Interviewer: We begin with an antibody Fv against a family 2 glycosyltransferase from Bacillota.

The target sequence is: MITSIVVLTYNELDKTKQCIDSLYKHTKRDDYELIIVDNGSSDGTKAYIQSLSDVIFIDNEKNQGFAKGCNQGLNVATGADVLFLNNDTVLTPNWLEPLRKALHETDQVAW

The starting design is: VH: EVQLQQSGAELVKPGASVKLSCTASGFTIRNSFIHWVKQRPEQGLEWIGRINARNGGTRYDPKFQGKATITADTSSNSAYLQVSSLTSEDTAVYYCARNDFKSPALDYWGQGTSVTVSS VL: DIQMTQTTSSLSASLGDRVTISCRASQDVDRFVNWYQQKPDGTVKLLIYYSSSLASGVPSRFSGSGSGTDYSLTISNLEQEDVATYFCQQYYSVPVTFGGGTKLEIK

Co-folded model of the target and the binder:
């Protein structure tokens, strides 16, 4: 099962690096696809994202807003679930499994 | 140079299936979506779907769900389209096209594969 | 589904002319529109992405514009090699959809 992880970015390169590094460190790469929506960064964030392997990059020329950025990520997502991360998130070991389980249990009780 | 080479023309009978291939050179497909597009004679372009070649995840136009199956094989650097239960409506040219993970568009297209369904 | 409409299916113009091809989306697609050229031999090339950005290797006589629901492709100083069918495409939402095409001929 693949989870689509959508990270929205707008400047704050150091926070973005920290977020992505923690994601790579604490998440099995085969369990997710990484979609990064950059909303018009001017601080080297775009160049950093371009340097990453195996990421889907949505490169906006200007800030389109949070909602439009999320919709762009959803449009390209191919995973069974979609999770949105803020670029200032620092992930911890085994962070993904509890979230997947909670989402699955919600779907099971849907009528 | 980036190229997508598609398999040759097909003449097939109604009710059969056909599997078309699209082989990449000049890039690895594992960092791309590969799209498939149908064009019936003297008609426009119709999106069938796409595959994330890295993980095998697919999205289809609902009109082609169950009719078309898109697969990829990164070891052969190829994507495939299977069209089942062929009818005269399936007579078309089928294109594959690259959507690199870091581009918003179909920047390279294969030459197209002509499929003719005749009794 | 988002419908992309090119009301002009065929267009005839002279060498050196400026030609504008229109495309209308059934809802706001926020400039998520690409343009493609299909030559008579079936060869397809990307011309414009994100409404107005010129793709690599495309002559500057091609330009794109538009926002909301209304988009256009302009070819200035028309050349013989521009004989083709032109398609707009939205990528705002799945399914991806194309316009019906506008066939450009030189008279």
């Amino acid at each position: 099962m693949i989870t689509s992880i959508v990270v929205l970015t707008y400047n704050e390169l150091d926070k973005t690096k920290q977020c992505i590094d923690s994601l790579y460190k604490h998440t099995k790469r085969d369990d997710y696809e990484l979609i990064i929506v950059d909303n018009g960064s001017s601080d080297g964030t775009k160049a950093y994202i371009q340097s990453l392997s195996d990421v889907i990059f949505i490169d906006n020329e200007k800030n389109q807003g949070f909602a439009k950025g999320c919709n762009q990520g959803l449009n390209v997502a191919t995973g069974a679930d979609v999770l949105f991360l803020n670029n200032d998130t620092v992930l911890t070991p085994n962070w993904l499994e509890p979230l997947r389980k909670a989402l699955h249990e919600t779907d099971q009780v849907a009528w | 140079e980036v190229q997508l080479q598609q398999s040759g023309a097909e003449l097939v009978k109604p009710g059969a299936s056909v599997k078309l291939s699209c082989t990449a050179s000049g890039f690895t497909i594992r960092n791309s979506f590969i799209h498939w597009v149908k064009q019936r004679p003297e008609q426009g372009l119709e999106w069938i779907g796409r595959i994330n070649a890295r993980n095998g995840g697919t999205r289809y136009d609902p009109k082609f769900q169950g009719k078309a199956t898109i697969t990829a094989d990164t070891s052969s650097n190829s994507a495939y389209l299977q069209v089942s239960s062929l009818t005269s409506e399936d007579t078309a040219v089928y294109y594959c096209a690259r959507n690199d993970f870091k581009s918003p568009a179909l920047d390279y297209w294969g030459q197209g594969t002509s499929v003719t369904v005749s009794s | 589904d988002i419908q992309m409409t090119q009301t002009t299916s065929s267009l005839s113009a002279s060498l050196g002319d400026r030609v504008t091809i229109s495309c209308r989306a059934s809802q706001d697609v926020d400039r998520f529109v690409n343009w493609y050229q299909q030559k008579p031999d079936g060869t397809v090339k990307l011309l414009i992405y994100y409404s107005s950005s010129l793709a690599s290797g495309v002559p500057s006589r091609f330009s794109g514009s538009g926002s909301g629901t209304d988009y256009s492709l302009t070819i200035s100083n028309l050349e013989q090699e521009d004989v083709a069918t032109y398609f707009c495409q939205q990528y705002y939402s799945v399914p991806v959809t194309f316009g019906g095409g506008t066939k450009l001929e030189i008279k």

How does it sit?

Designer: All structures and binding effects here are computed, not measured. Numbering is sequential along each chain; antibody residues carry HC or LC, and unlabelled residues are the target's.

HC Phe33 and HC Phe101 rest against Ile56, and the latter pairs backbones with Phe57. HC Asn52 and HC Asn55 hydrogen-bond to Glu33, while HC Arg50 and HC Arg59 reach the backbones of Asn75 and Ala77, respectively. Salt bridges join HC Arg54 to Asp54 and LC Asp30 to Lys68.

Interviewer: What happens with tryptophan in place of HC Phe33 and alanine in place of HC Arg50?

Designer: Predicted affinity is much lower. The original residues touch Ile56 and the Asn75 backbone, but the mutant has no reliable placement, so its contacts cannot explain the loss.

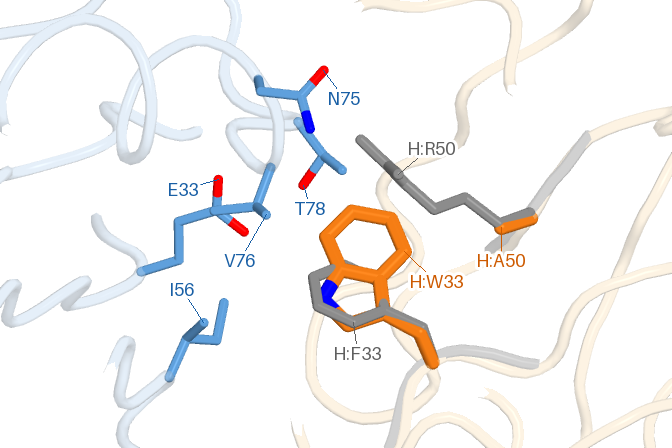
HC Trp33 and HC Ala50 are overlaid on the starting pose near Ile56 and Asn75, with old side chains gray, new ones orange and target residues blue. Throughout, dashed lines are the polar contacts of just the one model drawn; the text counts only contacts that most of the models share.

Interviewer: And leucine in place of HC Pro104?

Designer: The modelled interaction gets stronger. Proline makes no lasting contact, whereas leucine reaches Ile58, plausibly adding hydrophobic packing. This mutant becomes the template.

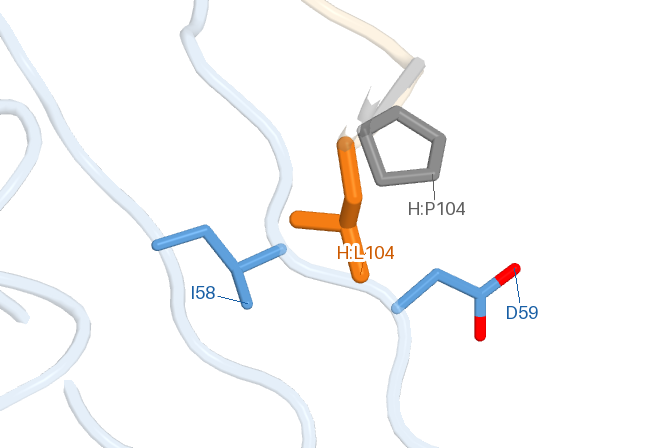
Leucine in place of HC Pro104 is shown with Ile58 and Asp59.

Interviewer: What about isoleucine in place of HC Asn55, with lysine in place of HC Phe101?

Designer: The pair is predicted to be helpful. Isoleucine keeps the Ile2 contact and trades a hydrogen bond to Glu33 for packing. Lysine gives up Val55, retains Ile56 and the Phe57 backbone pairing, and adds a salt bridge to Asp54. HC Arg30 and HC Arg54 also gain bridges to Asp30, though HC Leu104 loses Ile58. Better charge matching may contribute, but neither mutation can be credited alone. Both join the template.

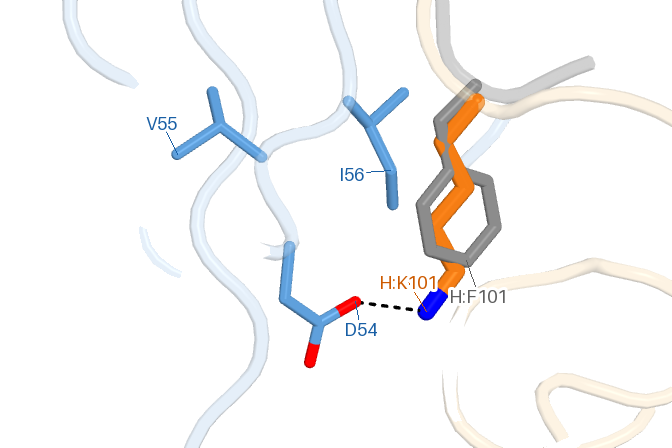
Lysine in place of HC Phe101 appears beside Asp54, Val55 and Ile56.

Interviewer: Take leucine in place of HC Phe33, tyrosine in place of HC Arg54 and asparagine in place of LC Tyr92.

Designer: The predicted effect is strongly negative. Leucine only grazes Ile56, and asparagine drops the packing against Lys68. Tyrosine hydrogen-bonds to Asp30 but, being neutral, cannot replace arginine's salt bridges to Asp30 and Asp54. Any of these losses could matter, so the template stands.

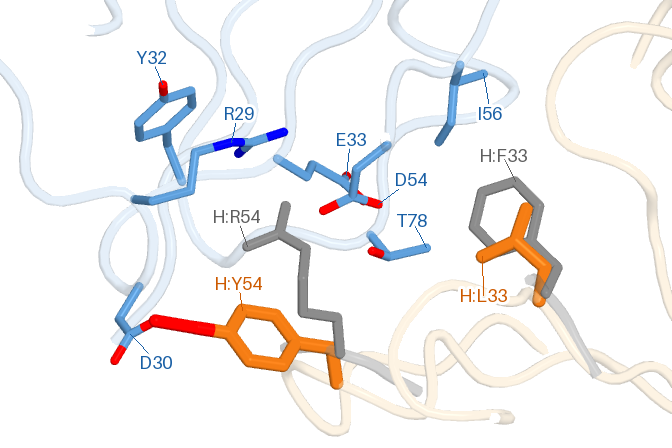
HC Tyr54 and HC Leu33 are shown with Asp30, Asp54 and Ile56.

Interviewer: How about glutamine in place of HC Asn31 and leucine in place of HC Gly57?

Designer: Predicted affinity is lower. Glutamine merely shifts a faint contact from Asp54 to Ser53. Leucine settles against Ile2 and Thr78, where glycine only skims Thr78, but HC Arg50 switches from the Asn75 backbone to Val76, and HC Arg59 loses its bond to Leu74. The added bulk may displace these arginines.

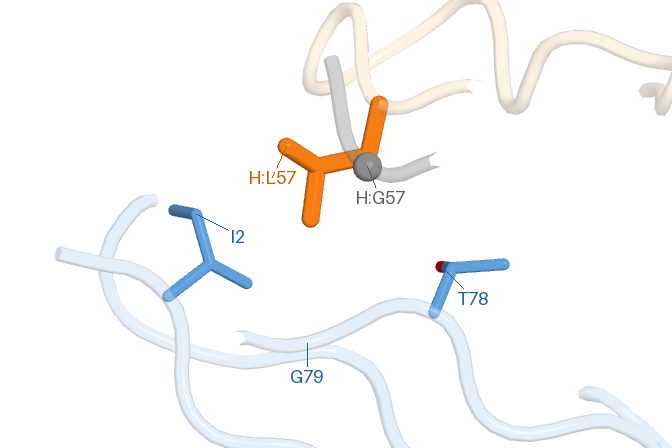
Leucine in place of HC Gly57 is drawn with Ile2 and Thr78.

Interviewer: Suppose leucine in place of HC Gly57 comes with histidine in place of HC Thr58 and serine in place of LC Tyr92.

Designer: That combination is predicted to be harmful. Histidine loses threonine's faint Thr78 contact, and serine keeps the backbone bond to Asn75 but forfeits Lys68. Leucine again meets Ile2 and Thr78, with the same arginine changes. That repetition casts suspicion on leucine without isolating it.

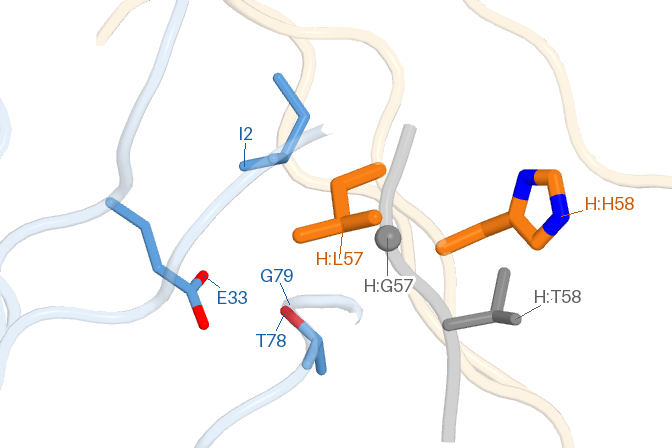
HC Leu57 and HC His58 appear with Ile2, Glu33 and Thr78.

Interviewer: What does tyrosine in place of HC Arg59 do?

Designer: The modelled interaction gets weaker. Arginine hydrogen-bonds to the backbones of Leu74, Asn75 and Ala77 and lies against Thr78; tyrosine holds no stable contact. A long side chain with several hydrogen-bond donors probably suits these backbone carbonyls better than a rigid ring.

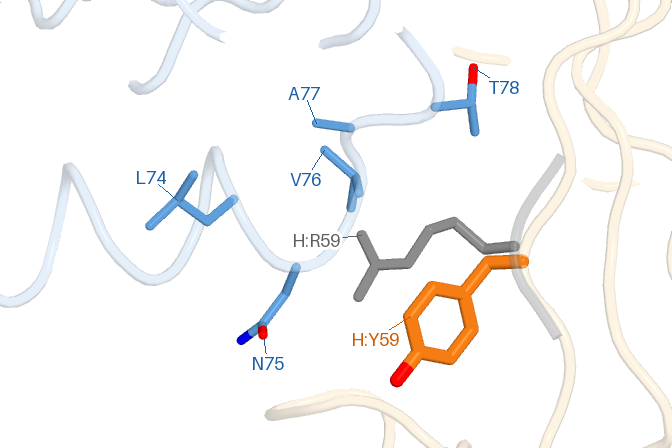
Tyrosine in place of HC Arg59 is shown with the stretch from Leu74 to Thr78.

Interviewer: And tyrosine in place of HC Asn52, with tryptophan in place of HC Arg59?

Designer: Predicted affinity is far lower. Large rings replace the partners of Glu33 and the backbone around Asn75. Crowding or lost hydrogen bonds could be responsible, but the mutant's position is too uncertain to tell.

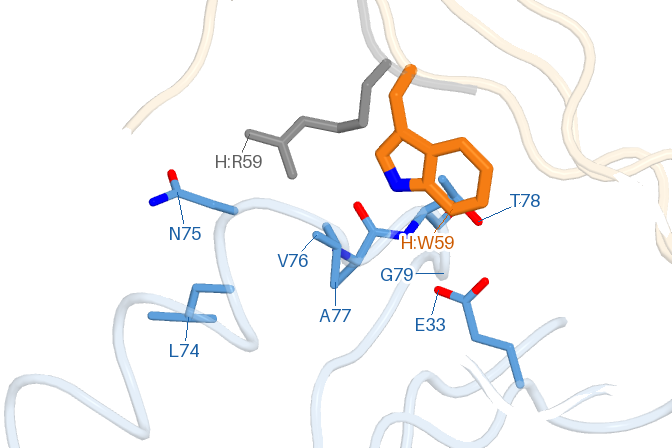
Tryptophan in place of HC Arg59 is overlaid on the template's pose near Leu74, Asn75 and Ala77.

Interviewer: Consider glutamine in place of HC Asn52, glutamate in place of LC Asp30 and arginine in place of LC Tyr92.

Designer: Together they are predicted to be very harmful. In the template, these positions contact Glu33, Gln64 and Lys68, respectively. Longer side chains could spoil the hydrogen bonds, and arginine might repel Lys68, but no dependable pose supports either idea.

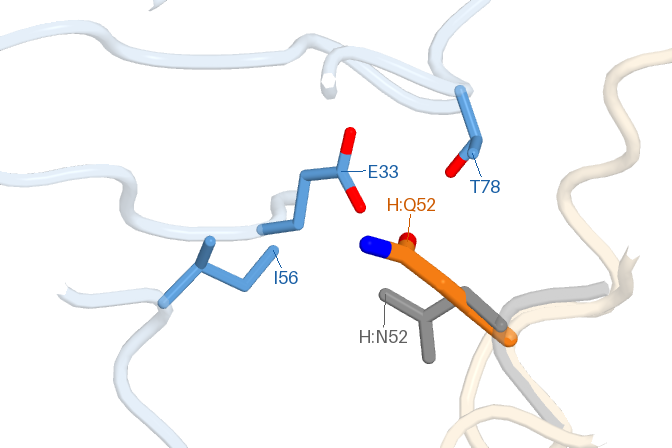
Glutamine in place of HC Asn52 is overlaid on the template's pose with Glu33, Ile56 and Thr78.

Interviewer: What about tyrosine in place of HC Phe33 and valine in place of LC Phe32?

Designer: The predicted effect is negative. Tyrosine preserves the Ile56 packing and adds a hydrogen bond to Glu33. However, valine loses light contacts with Ile58, Asn60 and Gln72, HC Arg30 loses Asp30, and HC Arg59 loses Asn75. The new bond apparently does not compensate.

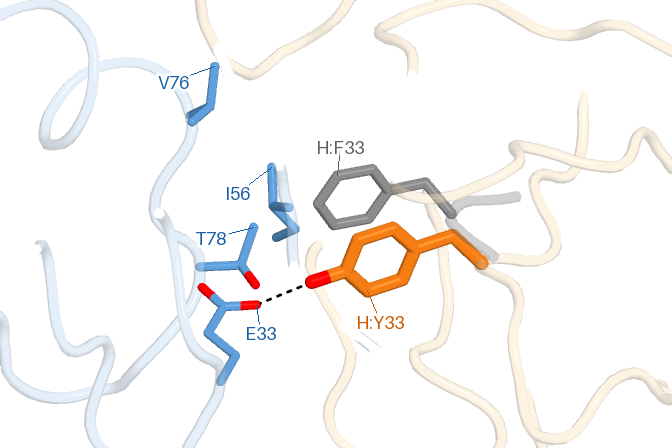
Tyrosine in place of HC Phe33 appears with Glu33 and Ile56.

Interviewer: And aspartate in place of HC Arg54?

Designer: The modelled interaction weakens. Arginine bridges to Asp30 and Asp54 and bonds to the backbones of Arg29 and Tyr32, despite Arg29's like charge. Aspartate loses all this and puts a negative charge near Asp54. The HC Arg30 and HC Lys101 bridges disappear too, suggesting this acidic patch needs a positive partner.

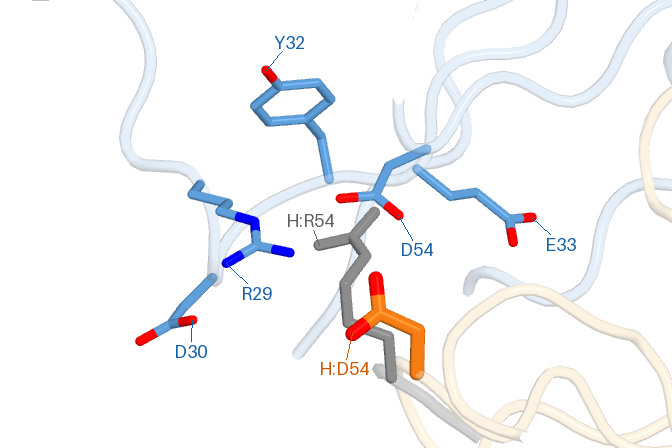
Aspartate in place of HC Arg54 is shown with Arg29, Asp30 and Asp54.

Interviewer: How does tyrosine in place of HC Arg54 fare with leucine in place of LC Asp30?

Designer: The modelled interaction gets much weaker. The mutations remove the side chains bridging the acidic patch and bonding to Gln64. No convincing pose emerges, though the result fits the other replacements of HC Arg54.

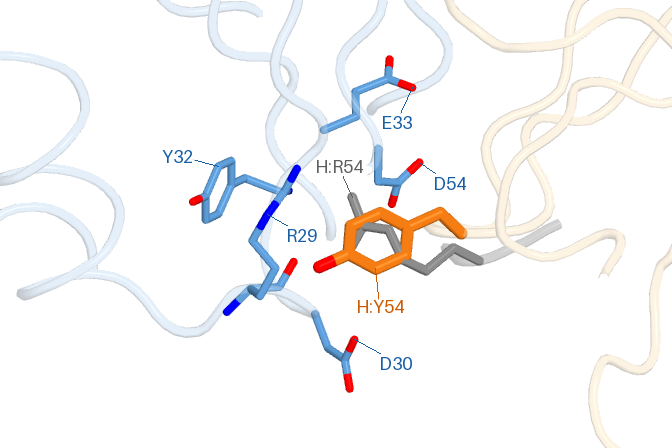
Tyrosine in place of HC Arg54 is overlaid on the template's pose near Asp30 and Asp54.

Interviewer: What about asparagine in place of HC Lys101 and tryptophan in place of LC Tyr50?

Designer: Predicted affinity is lower. Asparagine retains Ile56 and the Phe57 backbone pairing but loses the Asp54 salt bridge. Tryptophan lies against Glu61, as tyrosine does. The missing charge is the likelier cause, although the mutations are not separated.

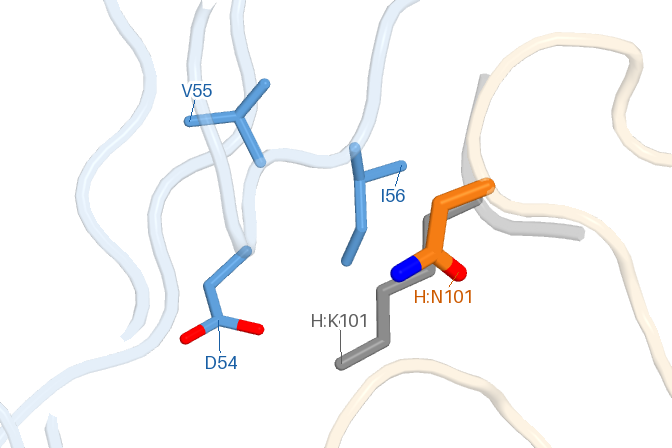
Asparagine in place of HC Lys101 is drawn with Asp54, Val55 and Ile56.

Interviewer: And glutamine in place of LC Ala55?

Designer: It is predicted to be harmless, with no clear gain. Neither residue makes a lasting target contact, and the template keeps alanine.

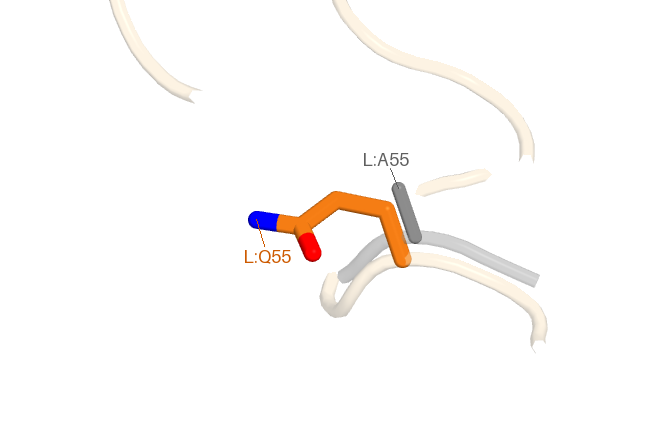
Glutamine in place of LC Ala55 is shown, with no target residue close enough to draw.

Interviewer: Take alanine in place of HC Asn99, threonine in place of HC Ser103 and methionine in place of HC Leu106.

Designer: Predicted affinity is higher, and all three enter the template. None steadily touches the target before or after, so contacts do not explain it. They might collectively support the shape of the third HC binding loop.

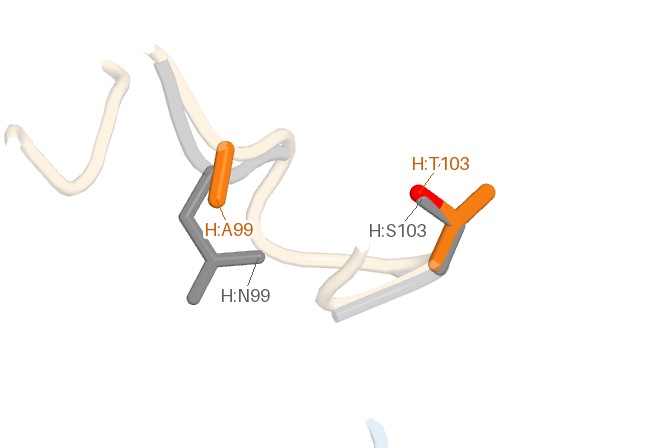
HC Ala99 and HC Thr103 are shown, with no target residue within drawing range.

Interviewer: What about leucine in place of LC Val33?

Designer: Predicted affinity is essentially unchanged. Neither side chain engages the target consistently, and valine stays.

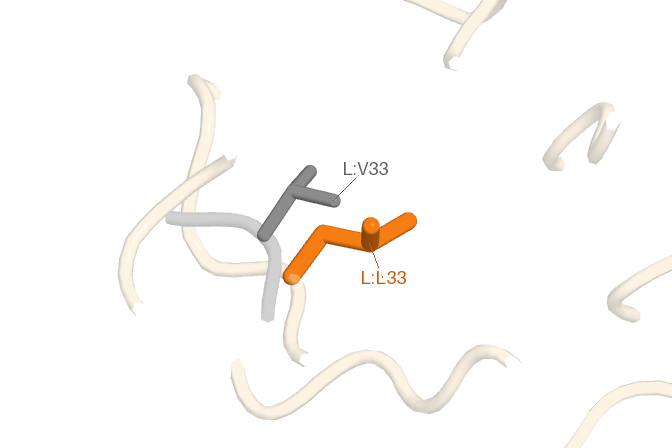
Leucine in place of LC Val33 appears without any nearby target residue.

Interviewer: Which design comes out best overall?

Designer: The template carrying HC Ile55, HC Ala99, HC Lys101, HC Thr103, HC Leu104 and HC Met106. Its predicted binding is much stronger than the starting design's, with moderate confidence in the interface.

Its sequence is: VH: EVQLQQSGAELVKPGASVKLSCTASGFTIRNSFIHWVKQRPEQGLEWIGRINARIGGTRYDPKFQGKATITADTSSNSAYLQVSSLTSEDTAVYYCARADKKTLAMDYWGQGTSVTVSS VL: DIQMTQTTSSLSASLGDRVTISCRASQDVDRFVNWYQQKPDGTVKLLIYYSSSLASGVPSRFSGSGSGTDYSLTISNLEQEDVATYFCQQYYSVPVTFGGGTKLEIK

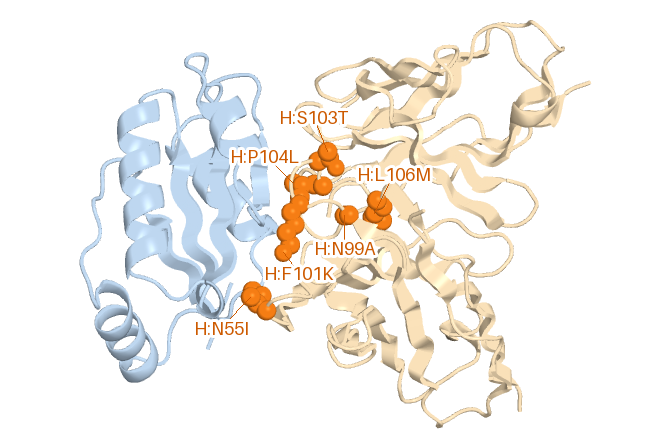
The final complex shows the target in pale blue, the binder in pale orange and side chains that differ from the start as orange spheres.

Interviewer: So what does this target want from a binder?

Designer: The predictions favor positive side chains facing Asp30 and Asp54, supplied by HC Arg54 and HC Lys101, and arginine at HC position 59 to bond with the backbone from Leu74 to Ala77. The two arginines have the clearest support, since replacing either alone lowers predicted affinity.

Around them, the best model uses aromatic HC Phe33 against Ile56, hydrophobic HC Ile55 against Ile2 and short, polar HC Asn52 at Glu33. HC Arg50 and HC Lys102 donate hydrogen bonds to the target's backbone, while HC Lys101 pairs backbones with Phe57. LC Asp30 bonds to Gln64, LC Arg31 bridges to Glu61, and the rings of LC Phe32 and LC Tyr92 cover Ile58 and Lys68.

The predictions disfavor an acid at HC position 54 and tyrosine at HC position 59. More tentatively, since the evidence comes from combined mutations, they argue against enlarging HC Asn52 or HC Gly57, or replacing HC Phe33 or LC Tyr92.